The binder covers a largely hydrophobic stretch of β-sheet on the DNA mismatch repair protein MutT from Bacillales, including the edge of the N-terminal strand and a rim of polar side chains.

Target sequence: MSIIVGTGAVVQDADGRVLLLLRGKDPEMNKWSIPGGKVDPYETSQNAIVREVEEETGLRVQIERLLCIDETIRPEQEQHLLSLIYLVQAVSGEPENREPQKHAQMRWFAANELPPAAEIASFSQQALTLAFKQTESPIQPS

Starting binder, an 80-residue miniprotein: LNSLLSPAGRRAMRQQQEMLDLIAEIVRAAGGKLYYEEGRRLIRLIKDFRVSPDKDAAHREFTEYGQQVLARAKRAAAAR

Predicted complex (target, then binder):
């Protein structure tokens, strides 16, 4: 038995916005998610996420760091997925929704523009929180 | 305000990043799959680190086990 490894990316542009894809299929249809996919056998997870981001969005990215890991456990499908989620910077390319059969929309979001948590796919929520938390400022008085 | 920048906090952040990086090395050597028991133990040890009152001990435990897993994965890859 094995745990399958996947990868995902919080893709940032020069302005600190993140790129999200609106899921067009289950599970979690109609929720915003980060780009990602499975790691091919003996492919590095870094190479996998760079490839997946370009395939899905047309963007070339540079990896900043591994941001977190996420578990997805689906007992009814006998699946246990470990996702390696990277923080990456968009460096070139024109953003384009290249998989419209999987993703209904693709949009950039600033931190104050993020959809409500209920509209964000569960596996993406921790990563987005961590990505914006790394630039935390002192809390201003209300 | 320096709770996010304390020396202990910065050490724990570096330790966590080191543990994540070791997992990435293991995944690469293992071909994108983890043996179930090894994967579960690695994940549990990271969670234990997060709540441990002794971060150094928890980090050492993760690193010792993770290096054993990495060595096994590298031996298996070389045999192919």
């Amino acid at each position: 038995m094995s745990i399958i490894v996947g990868t995902g990316a919080v893709v940032q542009d020069a302005d600190g916005r993140v790129l999200l894809l609106l899921r067009g299929k289950d599970p979690e249809m109609n929720k915003w998610s980060i780009p990602g996919g499975k790691v091919d056998p003996y492919e590095t997870s870094q190479n996998a996420i760079v490839r997946e981001v370009e395939e899905e969005t047309g963007l070339r990215v540079q990896i900043e760091r591994l941001l977190c890991i996420d578990e997805t456990i689906r007992p009814e499908q006998e699946q246990h997925l470990l996702s390696l989620i990277y923080l990456v910077q968009a460096v070139s390319g024109e953003p384009e929704n290249r998989e419209p059969q999987k993703h209904a929309q693709m949009r950039w979001f600033a931190a104050n523009e993020l959809p409500p948590a209920a509209e964000i796919a569960s596996f993406s929520q921790q990563a987005l929180t961590l990505a914006f938390k790394q630039t935390e400022s002192p809390i201003q008085p209300s | 305000l320096n709770s996010l920048l304390s020396p202990a906090g910065r050490r724990a952040m570096r330790q966590q990043q080191e543990m994540l990086d070791l997992i990435a090395e293991i995944v690469r050597a293992a071909g994108g799959k983890l043996y179930y028991e090894e994967g579960r133990r690695l994940i549990r040890l990271i969670k234990d680190f997060r709540v441990s009152p002794d971060k150094d001990a928890a980090h050492r435990e993760f690193t010792e086990y993770g290096q054993q897993v990495l060595a096994r994965a590298k031996r298996a890859a070389a045999a192919r």

All structures and changes in binding described here are computed, and none is measured. Each candidate mutates the parent sequence, meaning the best binder so far, and is compared with it.

## Candidate 1: A73V

Binder Ala73, in helix 3, has no stable contact with the target. Is A73V an upgrade?

No, it is a predicted downgrade and is dropped. The model cannot place the binder reliably, and contacts do not explain why.

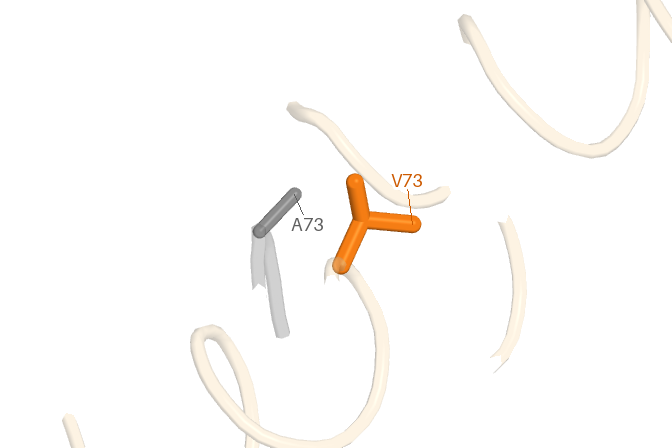
A73V, with no target residue near enough to draw; close-ups show old side chains in gray, new ones in orange and target residues in blue. Dashes in these pictures mark polar contacts in a single prediction; the text follows the consensus of the predictions, so the two can differ.

## Candidate 2: A24Y

Binder Ala24, in helix 1, grazes target Ser45, Leu66, Leu84 and Tyr86. How does A24Y change binding?

It erodes predicted binding, so the parent sequence stays. No trustworthy complex emerges, perhaps because a tyrosine ring cannot fit this confined spot.

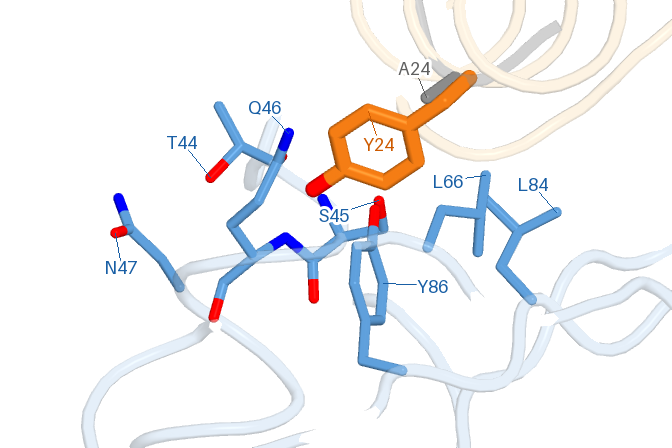
A24Y, overlaid on the parent's pose, with target Thr44, Ser45, Leu66, Leu84 and Tyr86.

## Candidate 3: K33F

Lys33, in the binder's strand, rests against target Ser2 and Ile4. What is the expected outcome of K33F?

Binding is expected to diminish, and Lys33 stays. The binder's placement becomes uncertain, leaving no contacts to interpret.

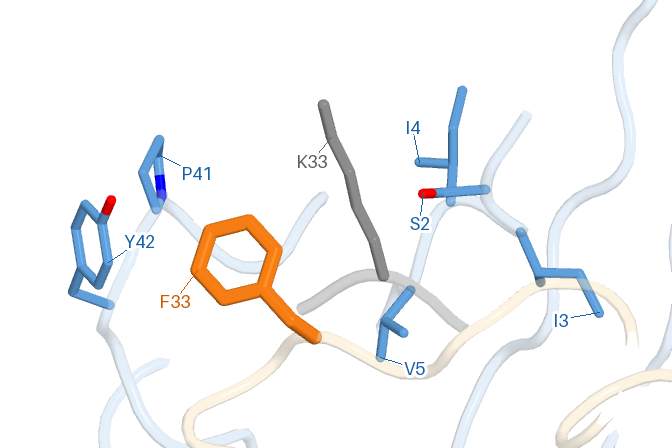
K33F with target Ser2, Ile3, Ile4, Val5, Pro41 and Tyr42.

## Candidate 4: R28D

Binder Arg28, in helix 1, lies against target Thr44. In which direction does R28D push binding?

Sharply upward in the prediction, and this becomes the parent sequence. Asp28 still touches target Thr44 and adds hydrogen bonds to the backbone and side chain of target Ser45, although binder Lys33 loses contact with target Ile4. A short carboxylate is well suited to accepting such bonds, which arginine's side chain cannot do, and this likely explains the gain.

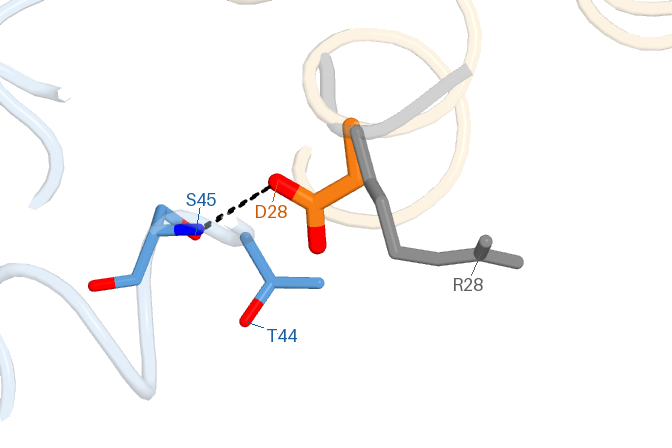
R28D with target Thr44 and Ser45.

## Candidate 5: K47R+R50Q

In binder helix 2, Lys47 forms a salt bridge with target Glu71, and Arg50 brushes target Gln126. Is K47R+R50Q a help, a hindrance or neither?

Neither, by the model's estimate, and the pair is not kept. Arg47 preserves the bridge, while Gln50 has no lasting target contact. Conserving the charge pair is apparently enough.

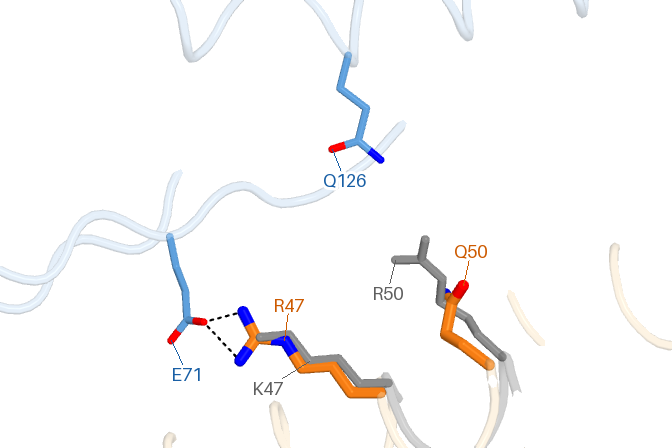
K47R+R50Q with target Glu71 and Gln126.

## Candidate 6: I23L

Binder Ile23, in helix 1, only skims target Ile69, Leu82 and Leu84. Does I23L damage binding?

It doesn't; predicted binding improves, and the mutation is carried forward. Binder Leu23 and Ile46 now both pack against target Ile69, and binder Lys33 regains target Ile4. Moving the side chain's branch outward probably gives a closer hydrophobic fit.

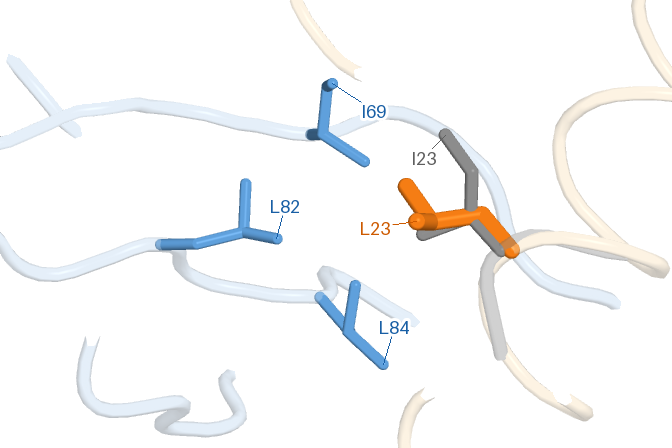
I23L with target Ile69, Leu82 and Leu84.

## Candidate 7: I43M

Binder Ile43, in helix 2, sits against target Glu71 and Leu82. Is I43M an upgrade?

No, it is a large computed downgrade and is discarded. Met43 keeps both partners and, along with binder Leu20, reaches target Ile69. However, binder Tyr36 loses target Ile3, and binder Ile46 loses target Ile69. The longer chain may gain its contact by unsettling its neighbors.

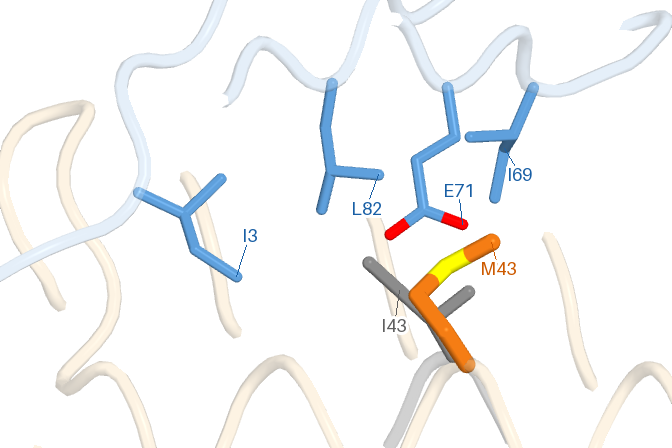
I43M with target Ile3, Ile69, Glu71 and Leu82.

## Candidate 8: L34K+I46P

Leu34, in the binder's strand, shares a backbone hydrogen bond with target Ile3, while Ile46, in binder helix 2, leans on target Ile69. How does L34K+I46P change binding?

It severely erodes modelled binding and is rejected. The binder shifts, both positions lose stable target contact, and the backbone bond between binder Gly32 and target Val5 disappears. A charge beside the hydrophobic sheet or a proline in the helix could each be responsible.

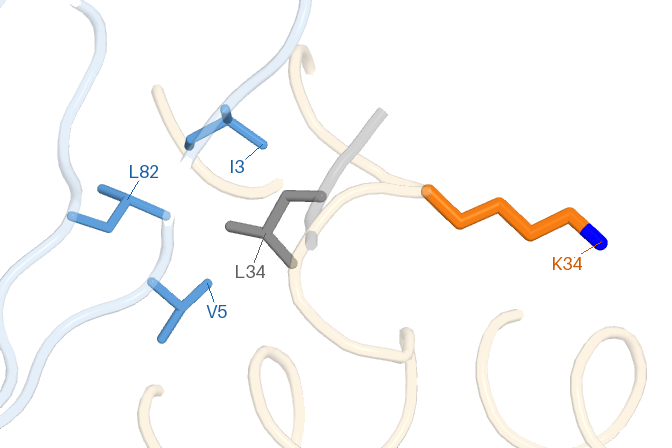
L34K with target Ile3, Val5 and Leu82.

## Candidate 9: I46R

Binder Ile46 meets target Ile69 in the parent sequence. What outcome is expected from I46R?

Greatly diminished binding is predicted, so Ile46 stays. Arg46 still touches target Ile69, so contacts alone do not explain the drop. Placing a charge against a hydrophobic partner may be costly.

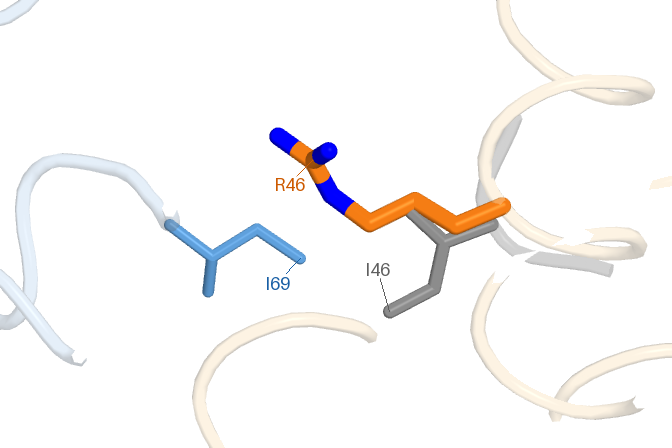
I46R with target Ile69.

## Candidate 10: M13A+V27A

In binder helix 1, Met13 has no regular target partner, while Val27 contacts target Val5 and Leu84. Which way does M13A+V27A push binding?

Upward, as computed, and both mutations join the parent sequence. Ala13 remains out of contact, and Ala27 retains only target Val5. Meanwhile, binder Leu23 gains target Leu82 and binder Leu34 gains target Val5. A smaller residue 27 may let its neighbors settle closer, but neither mutation is tested alone.

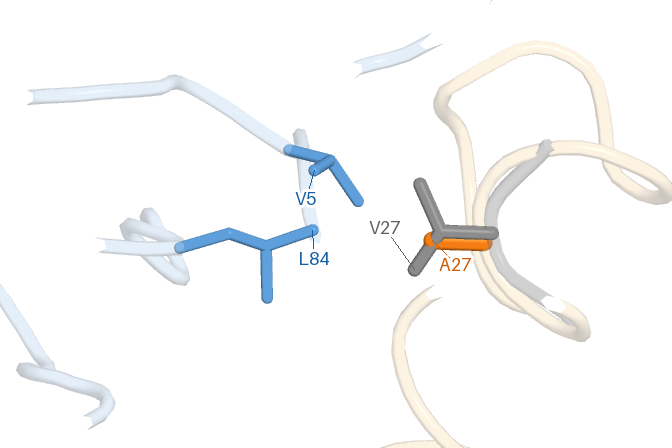
V27A with target Val5 and Leu84.

## Candidate 11: K33E

Binder Lys33 now lies along target Ile4. Does K33E help, hinder or do neither?

Neither, really: predicted binding is similar, and the mutation is left out. Glu33 touches target Ser2 and Ile4 and hydrogen-bonds to that serine. The sign of the charge seems unimportant here, and the added bond may merely replace one to water.

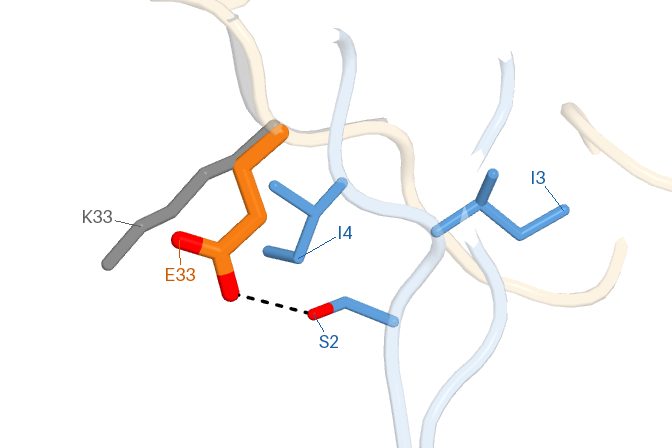
K33E with target Ser2, Ile3 and Ile4.

## Candidate 12: G39I

Binder Gly39, in helix 2, makes glancing contact with target Ile3. Does G39I damage binding?

It does; predicted binding suffers badly, and Gly39 stays. Ile39 presses against target Ile3, but binder Gly32 loses its backbone bond to target Val5. Binder Leu23 and Lys33 also part from target Leu82 and Ile4, respectively. The added bulk probably wedges the surfaces apart.

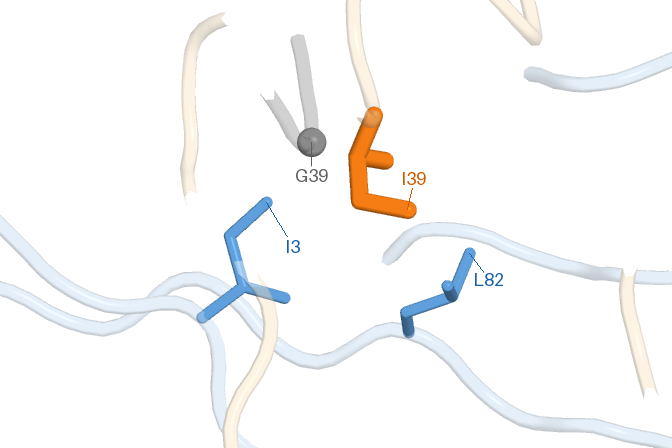
G39I with target Ile3 and Leu82.

## Candidate 13: G9P

Binder Gly9, early in helix 1, makes no consistent target contact. Is G9P an upgrade?

No, it is more of a predicted sidegrade and is not adopted. Pro9 also lacks a stable partner, and helices often tolerate proline near their start.

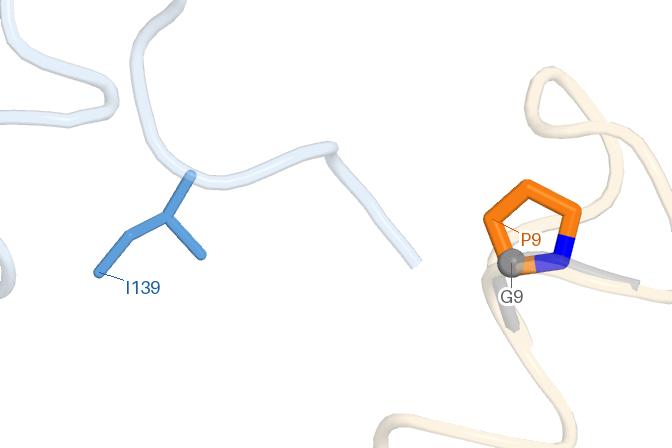
G9P with target Ile139.

## Candidate 14: L5Q

Binder Leu5 sits in a loop without a settled target contact. How does L5Q change binding?

It leaves computed binding about as is, and the parent sequence stands. Gln5 is similarly unengaged, which probably explains why polarity matters little here.

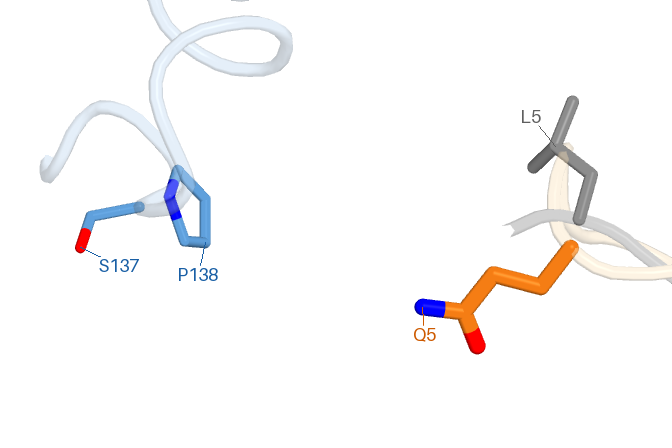
L5Q with target Ser137 and Pro138.

## Candidate 15: A24V+L34V

Binder Ala24 lightly touches target Ser45, Leu66, Leu84 and Tyr86, while binder Leu34 bonds to the backbone of target Ile3 and packs against target Val5. What is the expected outcome of A24V+L34V?

Much weaker binding is expected, and the pair is dropped. Val24 keeps the light contacts, and Val34 keeps the backbone bond but loses target Val5. Binder Gln17 also lets go of target Arg65 and Leu66. Crowding at binder position 24, shorter reach at 34, or both may be to blame.

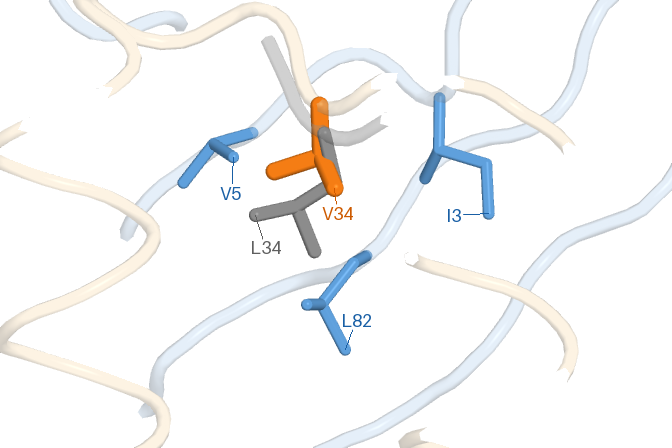
L34V with target Ile3, Val5 and Leu82.

## Candidate 16: Q17M+I46T

Binder Gln17, in helix 1, rests on target Arg65 and hydrogen-bonds to the backbone of target Leu66, while binder Ile46 contacts target Ile69. In which direction does Q17M+I46T push binding?

Downward in the model, so neither mutation is kept. Met17 lacks the hydrogen bond and only grazes target Arg65, while Thr46 still meets target Ile69. The lost bond and the smaller, more polar threonine could both contribute.

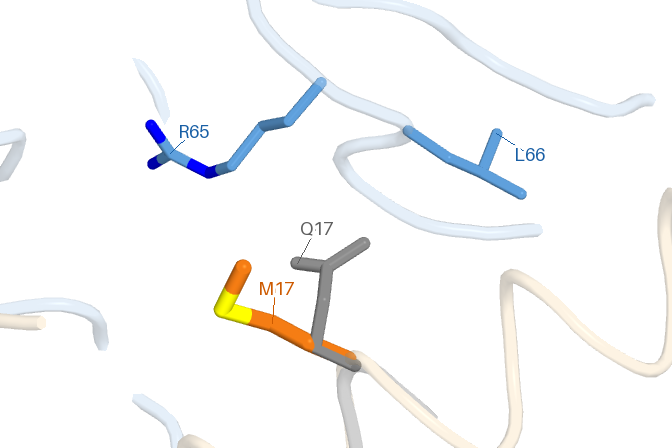
Q17M with target Arg65 and Leu66.

## What this target wants

The best design carries M13A+I23L+V27A+R28D and is predicted to bind far better than the start, with a confidently modelled interface.

Final sequence: LNSLLSPAGRRAARQQQEMLDLLAEIADAAGGKLYYEEGRRLIRLIKDFRVSPDKDAAHREFTEYGQQVLARAKRAAAAR

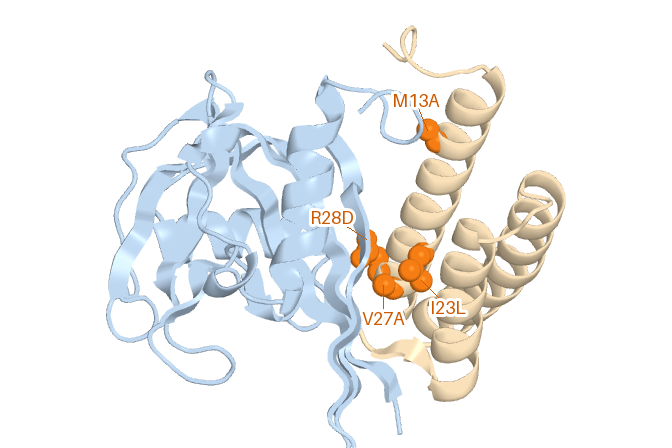
The final complex, with the target in pale blue, the binder in pale orange and side chains that differ from the start as orange spheres.

The predictions favor a closely fitted aliphatic center: binder Leu20 against target Leu66 and Cys68, and binder Leu23, Ile43 and Ile46 over the patch formed by target Ile69 and Leu82. Alongside it, the backbones of binder Gly32 and Leu34 pair with target Val5 and Ile3, and the aromatic binder Tyr36 covers the target's N-terminus.

At the rim, they favor a short hydrogen-bond acceptor, binder Asp28, facing target Ser45. The best design also retains binder Gln17 for the backbone of target Leu66 and a positive charge at binder position 47 for target Glu71.

Small residues appear preferable at binder positions 24 and 39, and possibly 27, whereas positions 5 and 9 tolerate the changes tried and position 33 accepts either charge. The predictions argue against giving the binder Phe33, Met43, Arg46 or Val73, and against any added contact that costs strand pairing or neighboring packing.